# A minibinder at the active-site tryptophan of thioredoxin

A tryptophan juts from the surface of bacterial thioredoxin, just ahead of the cysteine pair with which the protein reduces disulfides. Its broad indole ring marked the site addressed by a helical minibinder of 92 residues.

Target sequence: MATELNKTTFKSEIIDAKANALVDFYAPWCGPCRMMGPIIDSLAAKFPNAKIVKVNIDESPEIAEAYNVSVIPTLVFFKGGEAVNTQVGVVAEAELAKQIQEML

Starting binder: QSVSERAKRLIREAHRKGLLPDYVTMALYSDVKFFEEMPDKEEFIRMLEENIRAAEEMMRKARDEKGDKEAEERYRLAIAVMRRMLELFKSQ

Co-folded model of the target and the binder:
Amino acid sequence: MATELNKTTFKSEIIDAKANALVDFYAPWCGPCRMMGPIIDSLAAKFPNAKIVKVNIDESPEIAEAYNVSVIPTLVFFKGGEAVNTQVGVVAEAELAKQIQEML
Amino acid sequence: QSVSERAKRLIREAHRKGLLPDYVTMALYSDVKFFEEMPDKEEFIRMLEENIRAAEEMMRKARDEKGDKEAEERYRLAIAVMRRMLELFKSQ
């Protein structure tokens, strides 16, 4: 399963580490987010060397605000610790897999 | 007035009354936007029922395991709005 980050671990694992990462911003009671969850978990298993994580905006609303996440699910790609690409809504696993390969 | 517009009005009214934080309001709007893009009433009803169950579990954990009164109240409010939306969609 993809690791969940909070404010502290997001800072250390994404920002300070200058990580290349895919971040799934979600809430557990959001219907479309639950469709995205299994896709993210599958991708995390398929790409164990990729940083594929999720942030529960109900627990960490400050991170969502910092990246202007106003709709969920929202997927944000990070390069060198900086947000570089944002995709709103449910995205097909094959499309995300392609983008993850390009991120590596 | 469409059912999705009535749902958005329910969310907006709860937010204006100070009952919902901004990020909860945005998440509920996301559910309605999902319906607007793929208007399948039966699927949306099932999704709302699942969302309510998930929020109830989170509320229970906030209350019973964490003693987090603020989180408990947030979940309670979100559940109340989702139940109103559920009734709206079931009644057509």
């Amino acid at each position: 399963m993809a690791t969940e980050l909070n404010k502290t671990t997001f800072k250390s694992e994404i920002i300070d580490a200058k990580a290349n990462a895919l971040v799934d911003f979600y809430a557990p009671w959001c219907g479309p987010c639950r469709m995205m969850g299994p896709i993210i978990d599958s991708l995390a298993a398929k790409f164990p060397n990729a940083k594929i994580v999720k942030v529960n905006i109900d627990e960490s609303p400050e991170i969502a605000e910092a990246y202007n996440v106003s709709v969920i699910p929202t997927l944000v790609f990070f390069k060198g610790g900086e947000a570089v690409n944002t995709q709103v809504g449910v995205v097909a696993e094959a499309e995300l897999a392609k983008q993850i390969q390009e991120m590596l | 007035q469409s059912v999705s517009e009535r749902a958005k009005r329910l969310i907006r009214e709860a937010h204006r009354k100070g009952l919902l934080p901004d990020y909860v309001t945005m998440a509920l709007y996301s559910d309605v936007k999902f319906f607007e893009e793929m208007p399948d009433k039966e699927e949306f009803i099932r999704m709302l029922e699942e969302n309510i169950r998930a929020a109830e579990e989170m509320m229970r954990k906030a209350r019973d395991e964490k003693g987090d009164k603020e989180a408990e109240e947030r979940y309670r409010l979100a559940i109340a709005v989702m139940r109103r939306m559920l009734e709206l969609f079931k009644s057509q």

The binder's second, third and fourth helices surrounded target Trp29, reaching Gly31 to Met35 on one side and the loops bearing Asp58 and Ile72 nearby. Each mutant was built on the best design so far, the reference, and compared with it. All structures and outcomes were computed, and none was confirmed by experiment.

## 1. V24A+A27I

At first pass, V24A+A27I seemed to help predicted binding greatly. In helix 2, binder Ala27 had met only target Trp29 and Ile72, whereas isoleucine also reached Ala27, Cys30 and Ile57 of the target, plausibly filling a nonpolar hollow. The smaller Ala24 still touched Trp29, against which binder Ala78 replaced Tyr75. Both mutations entered the reference, their shares unresolved.

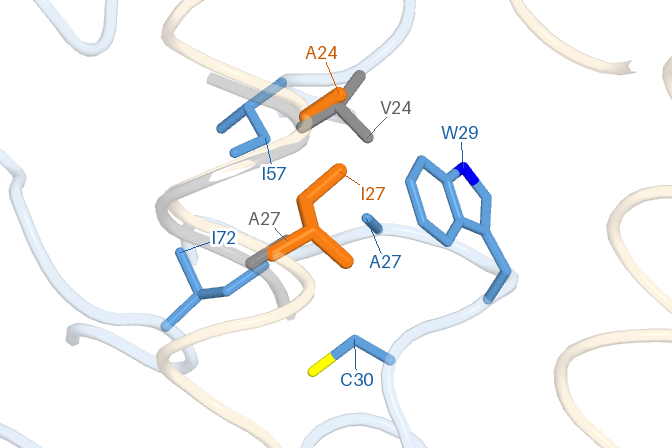
V24A and A27I with target Trp29, Cys30, Ile57 and Ile72; old side chains are gray, new ones orange and target residues blue. Each close-up shows one of several predicted models, with close polar atoms joined by dashes; the text follows the consensus of the predictions, so the two can differ.

## 2. F34I+A78M

Predicted binding after F34I+A78M deteriorated sharply. Binder Phe34 had spanned target Pro32 and Met35, but the shorter isoleucine reached only the proline. Met78, in helix 4, touched target Trp29 as alanine had. Binder Asp31 also lost its hydrogen bond to the target's Gly31 backbone. Lost reach and added crowding were both possible causes.

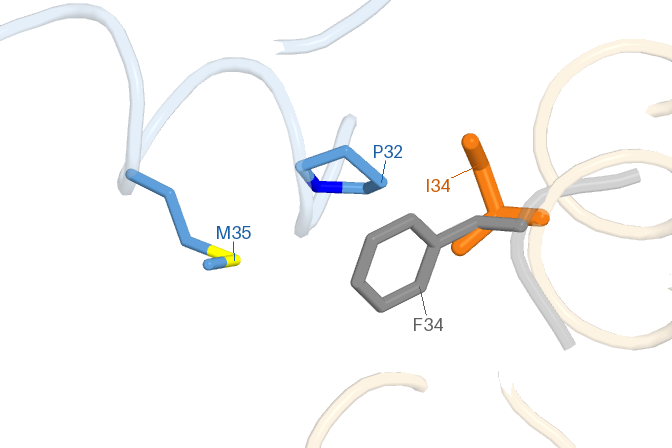
F34I beside target Pro32 and Met35.

## 3. M47F+N51L

With M47F+N51L, the modelled association weakened greatly. In helix 3, binder Asn51 had hydrogen-bonded to target Arg34 and the backbone of Trp29 and Gly31. Leucine lay against the same residues but had no polar group to offer. Phe47 gave up methionine's contact with target Pro32 and its backbone hydrogen bond to Arg34, and binder Glu50 lost its salt bridge to that arginine.

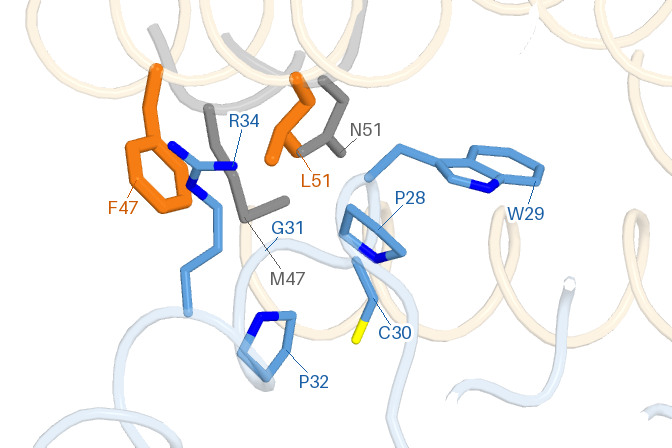
M47F and N51L with target Trp29, Gly31, Pro32 and Arg34.

## 4. A24V+A78M

A24V+A78M appeared to hurt predicted binding badly. Both enlarged binder residues still met target Trp29, but binder Ser30 lost its hydrogen bond to the target's Ile72 backbone, and Ile27 drew away from target Ala27. Extra bulk around the indole may have displaced helix 2.

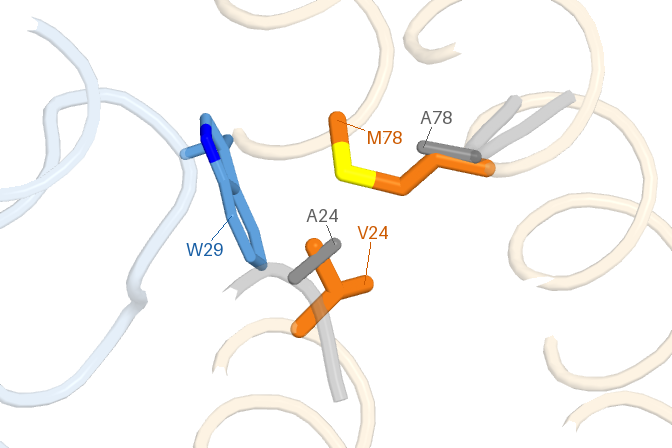
A24V and A78M beside target Trp29.

## 5. I27Q+E50K

Computed binding after I27Q+E50K fell steeply. The mutant could not be placed reliably on the target, so its contacts were unknown. On chemical grounds, glutamine brought a polar amide to the hollow occupied by binder Ile27, while lysine put a positive charge where Glu50 had paired with target Arg34.

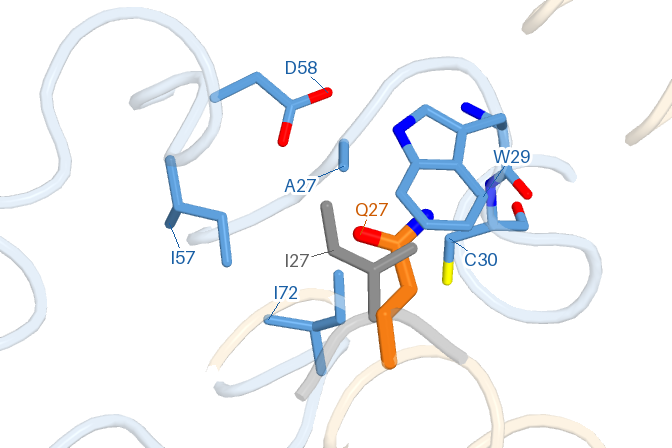
I27Q with target Trp29, Cys30, Ile57 and Ile72.

## 6. S30A+Y75V

With S30A+Y75V, the predicted association became far weaker. Binder Ser30 had hydrogen-bonded to the backbone of target Ile72, and Tyr75 to target Asp58. Alanine and valine, lacking hydroxyls, only grazed those partners. Either missing bond could have mattered.

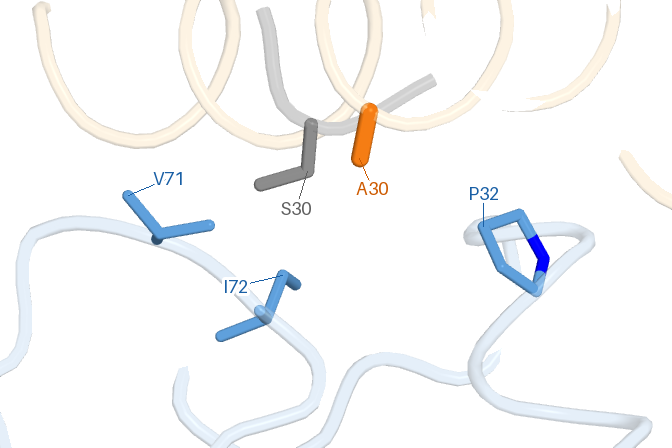
S30A near target Pro32, Val71 and Ile72.

## 7. I27F+M82W

I27F+M82W looked very harmful to modelled binding, and no dependable binding geometry emerged. Binder Ile27 and Met82, the latter in helix 4, had both rested against target Trp29. Their replacements were also hydrophobic, but large rigid rings probably overfilled the space around the indole.

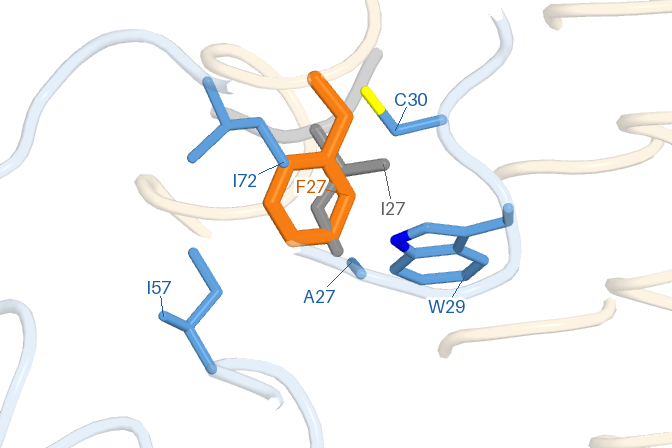
I27F with target Ala27, Trp29, Cys30, Ile57 and Ile72.

## 8. Y23F+L28H

Predicted binding after Y23F+L28H dropped a long way. Binder Tyr23, in helix 2, had lain against target Asp58 and Pro61; phenylalanine kept Asp58 but exchanged Pro61 for Trp29. His28 preserved leucine's contact with Trp29, though with a more polar side chain, and binder Met47 left target Pro32. These modest shifts did not readily explain so large a loss.

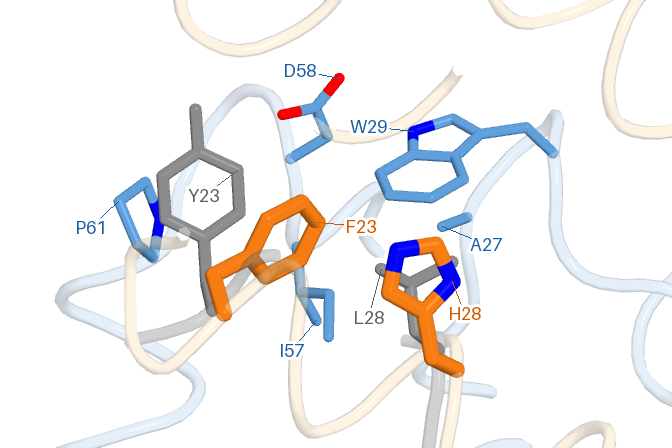
Y23F and L28H with target Trp29, Asp58 and Pro61.

## 9. I27W+F34Y

With I27W+F34Y, the computed association deteriorated severely, leaving the binder's position uncertain. Tryptophan was presumably too large for the hollow that held binder Ile27. Tyrosine added a hydroxyl to the ring that had covered nonpolar target Pro32 and Met35, at a cost that could not be separated.

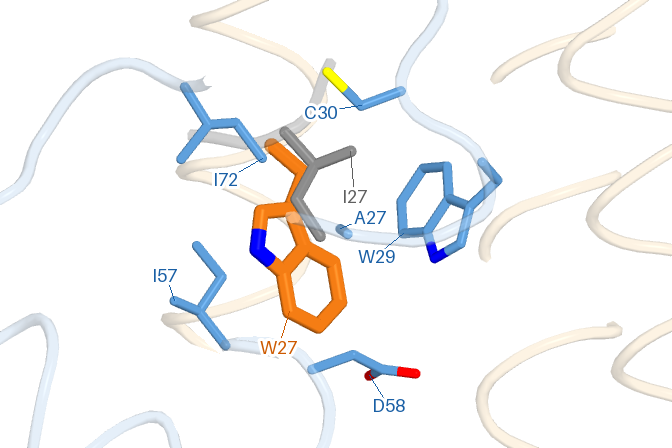
I27W with target Trp29, Cys30, Ile57 and Ile72.

## 10. M26Y+D31T

M26Y+D31T seemed to set predicted binding far back. The flexible binder Met26 had stretched across target Ile57, Val69, Ser70 and Val71, whereas the stiffer tyrosine retained only Ser70. Further along helix 2, Thr31 merely brushed target Gly31 and Pro32, without aspartate's hydrogen bond to the Gly31 backbone.

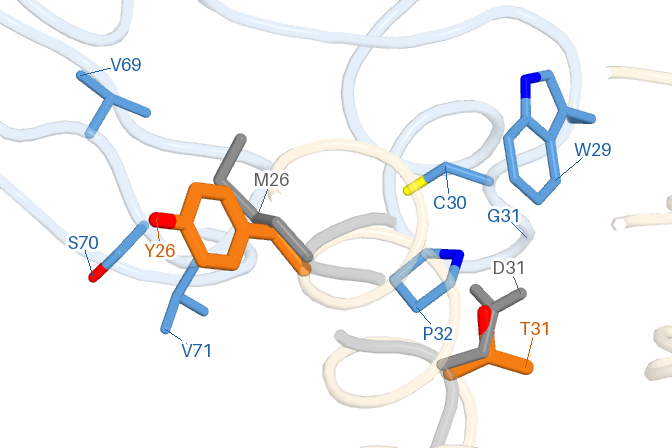
M26Y and D31T with target Gly31, Pro32, Val69, Ser70 and Val71.

## 11. M58L+K66I

Modelled binding after M58L+K66I improved. Binder Leu58, in helix 3, sat against target Pro28 just as methionine had. Lys66 had only skimmed target Glu59, and isoleucine made no lasting contact with the target. The contacts did not account for the gain, although leucine may have presented a less mobile surface to the proline. Both mutations joined the reference.

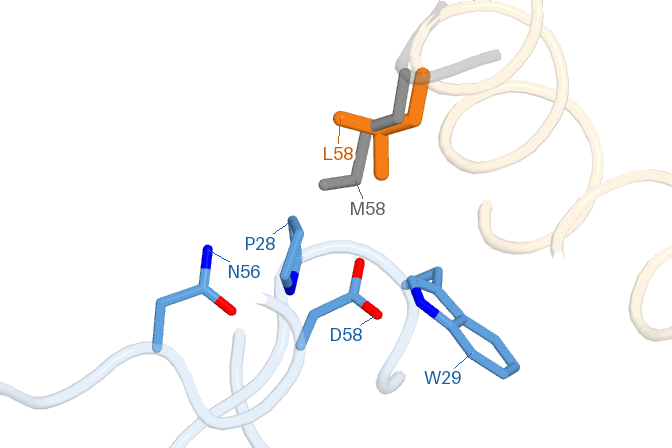
M58L with target Pro28, Trp29 and Asp58.

## 12. A24Y+S30L

With A24Y+S30L, the predicted association was much poorer, and no trustworthy complex was obtained. Two small binder residues had become bulky: Ala24 against target Trp29, and Ser30 against Ile72. Clashes were likely, and leucine could not supply serine's hydrogen bond to the target backbone.

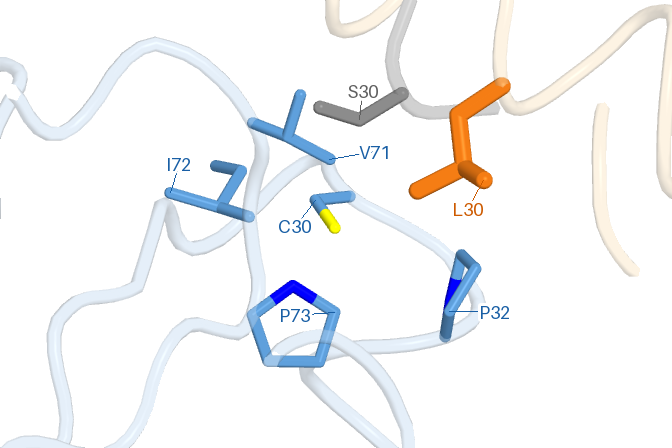
S30L with target Pro32, Val71 and Ile72.

## 13. M26E+I27A

M26E+I27A came out as a heavy setback to computed binding, with no well-defined placement of the binder. Glutamate introduced a charge where binder Met26 had covered target Ile57 and Val71, and alanine removed much of the neighboring Ile27. The starting design had bound in the model with alanine there, so that mutation was probably not the whole cause.

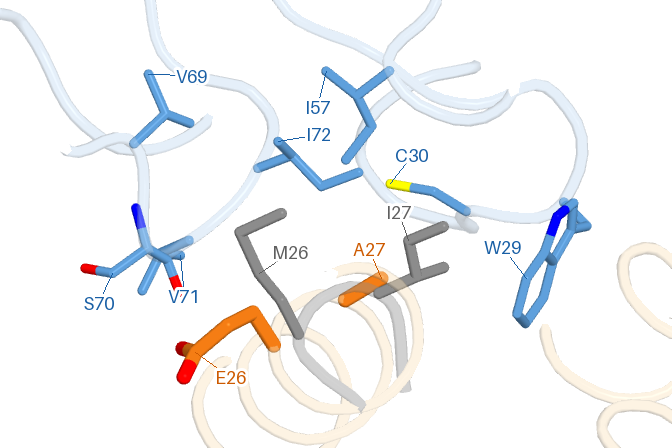
M26E and I27A, laid onto the earlier design's pose, with target Trp29, Ile57, Val71 and Ile72.

## 14. M26Q+F34A

Predicted binding after M26Q+F34A declined greatly. Binder Gln26, close to methionine in length but polar, kept only target Ser70. Ala34 scarcely reached target Pro32 and lost Met35, while binder Met47 also left Pro32. Nonpolar coverage thus shrank at both ends of this stretch of helix 2.

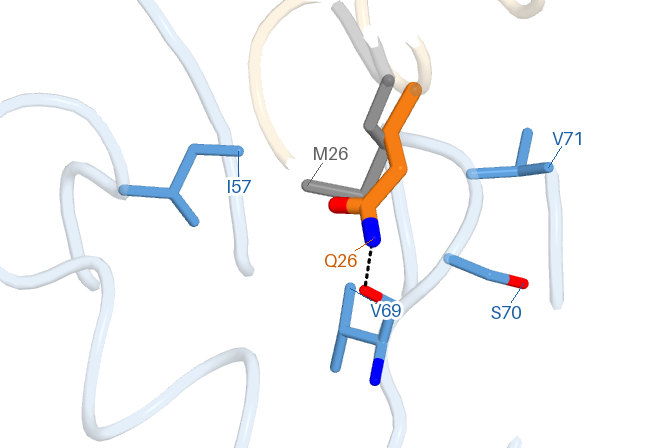
M26Q with target Ile57, Val69, Ser70 and Val71.

## 15. S30D+Y75I

With S30D+Y75I, the modelled association fell away sharply, and the binding mode was unresolved. Aspartate placed a charge beside target Ile72 and, unlike binder Ser30, could not ordinarily donate a hydrogen bond. Isoleucine lacked the hydroxyl with which Tyr75 had engaged target Asp58. These positions had again changed together, so their costs remained entangled.

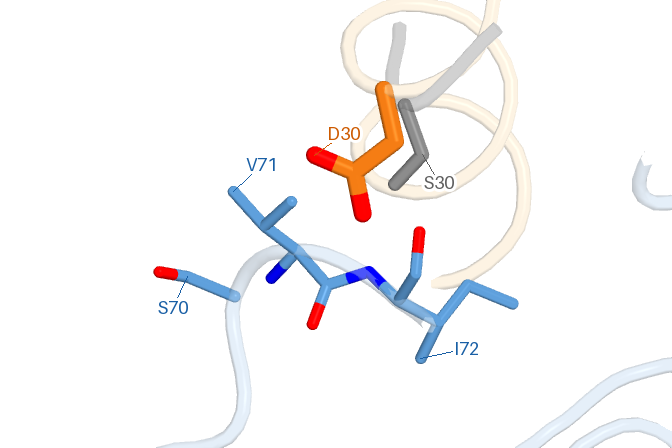
S30D, laid onto the earlier design's pose, with target Ser70, Val71 and Ile72.

## 16. E50Q+A54V

E50Q+A54V seemed to help predicted binding. In helix 3, binder Gln50 traded the salt bridge with target Arg34 for simple contact. Val54 kept alanine's contact with target Trp29 and extended to Pro28, while binder Ala55 left the indole. The added nonpolar surface may have outweighed an ion pair, which often contributes little when exposed to water. Both mutations were carried into the reference.

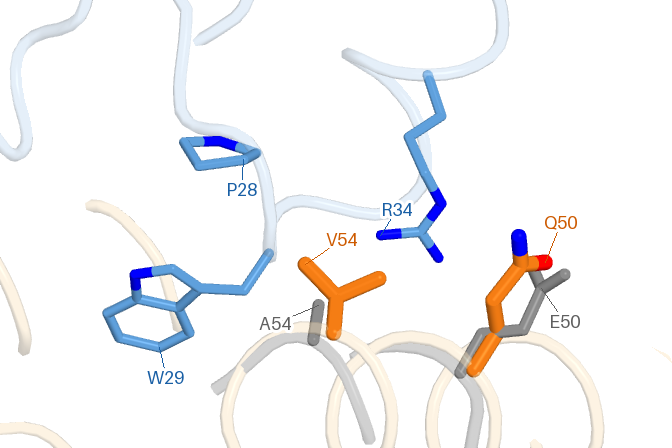
E50Q and A54V with target Pro28, Trp29 and Arg34.

## 17. L28F+Q50D

Computed binding after L28F+Q50D deteriorated. Binder Phe28 met target Trp29 as leucine had, but Ala78 lost the indole and Ile27 lost target Ile72, suggesting crowding. Asp50 hardly reached target Arg34 despite its complementary charge, presumably being too short. A new hydrogen bond from binder Tyr23 to target Asp58 did not compensate.

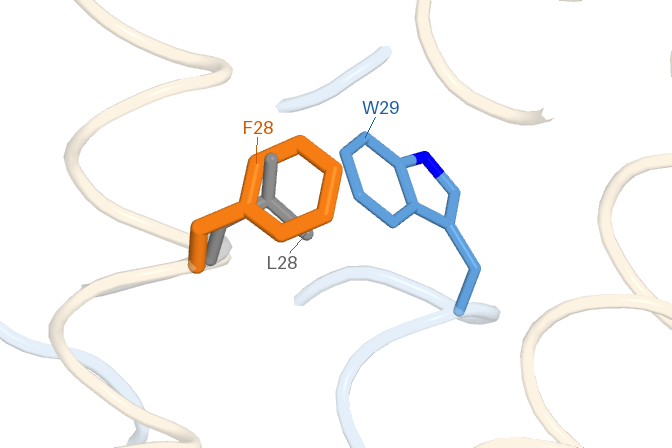
L28F beside target Trp29.

## 18. M47F+N51L

With M47F+N51L, now made on the updated reference, the predicted association again weakened greatly. Binder Phe47 kept no persistent target contact, and Leu51 touched target Trp29, Gly31 and Arg34 without asparagine's hydrogen bonds. Binder Gln50 and Val54 also slipped from Arg34 and Trp29, respectively.

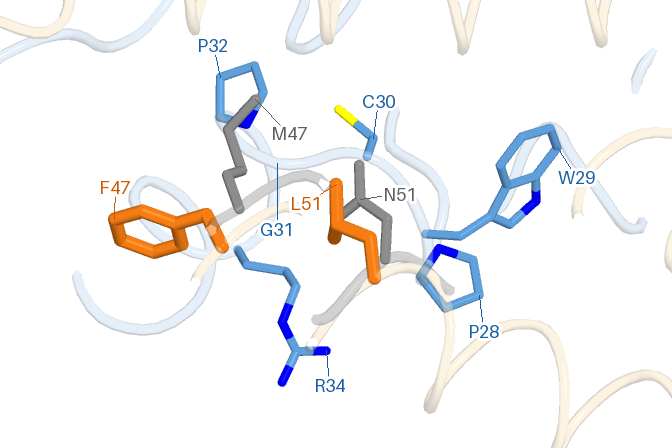
M47F and N51L with target Trp29, Gly31, Pro32 and Arg34.

## 19. Q50E+N51L

Q50E+N51L appeared to damage modelled binding severely. Binder Glu50 restored the salt bridge to target Arg34, but Leu51 again offered only nonpolar contact to target Trp29, Cys30 and Gly31. Met47 was unchanged, and glutamate had been tolerated in earlier references, so the loss of Asn51's hydrogen bonds was the likeliest cause.

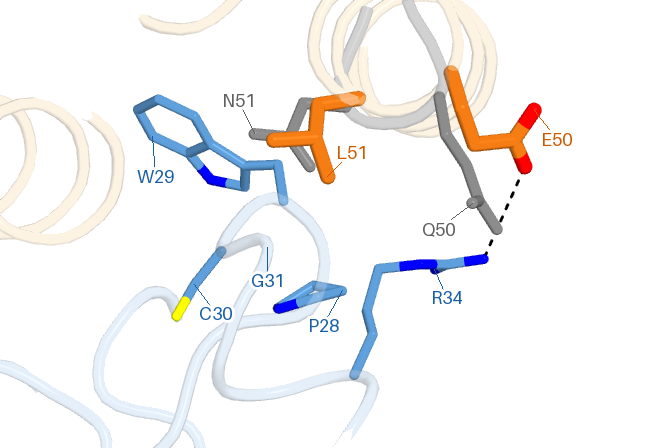
Q50E and N51L with target Trp29, Cys30, Gly31 and Arg34.

## The best design and what the site favored

The best design was mutant 16, carrying V24A+A27I+E50Q+A54V+M58L+K66I. Its interface was modelled with confidence, and its predicted binding was far better than that of the starting design.

Final binder: QSVSERAKRLIREAHRKGLLPDYATMILYSDVKFFEEMPDKEEFIRMLEQNIRVAEELMRKARDEIGDKEAEERYRLAIAVMRRMLELFKSQ

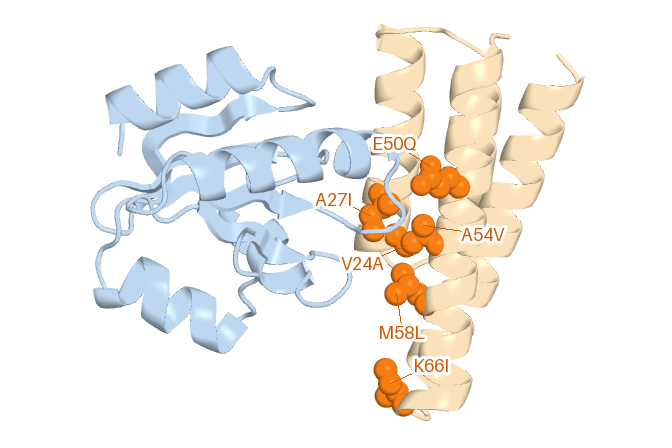
The whole final complex, with the target pale blue, the binder pale orange and side chains that differ from the start as orange spheres.

Since mutations came in pairs, preferences at single positions were inferences. The predictions favored a close nonpolar collar around target Trp29, with binder Ile27 in the adjoining hollow, small alanines at 24 and 78, and Leu28, Val54 and Met82 completing it. Beyond the collar, they favored binder Leu58 against target Pro28, a flexible Met26 along the Ser70 loop, Tyr23 beside Pro61, and Phe34 and Met47 over Pro32.

They also favored precise polar contacts: binder Asn51 and Asp31 to the target's active-site backbone, Ser30 to the Ile72 backbone, and Tyr75 to Asp58. Opposite target Arg34, a neutral Gln50 sufficed. The changes to avoid, by these predictions, were extra bulk at binder positions 24, 28 and 78, aromatic or polar residues at 26 and 27, a smaller residue at 34, and nonpolar replacements for the hydrogen-bonding side chains, above all Asn51.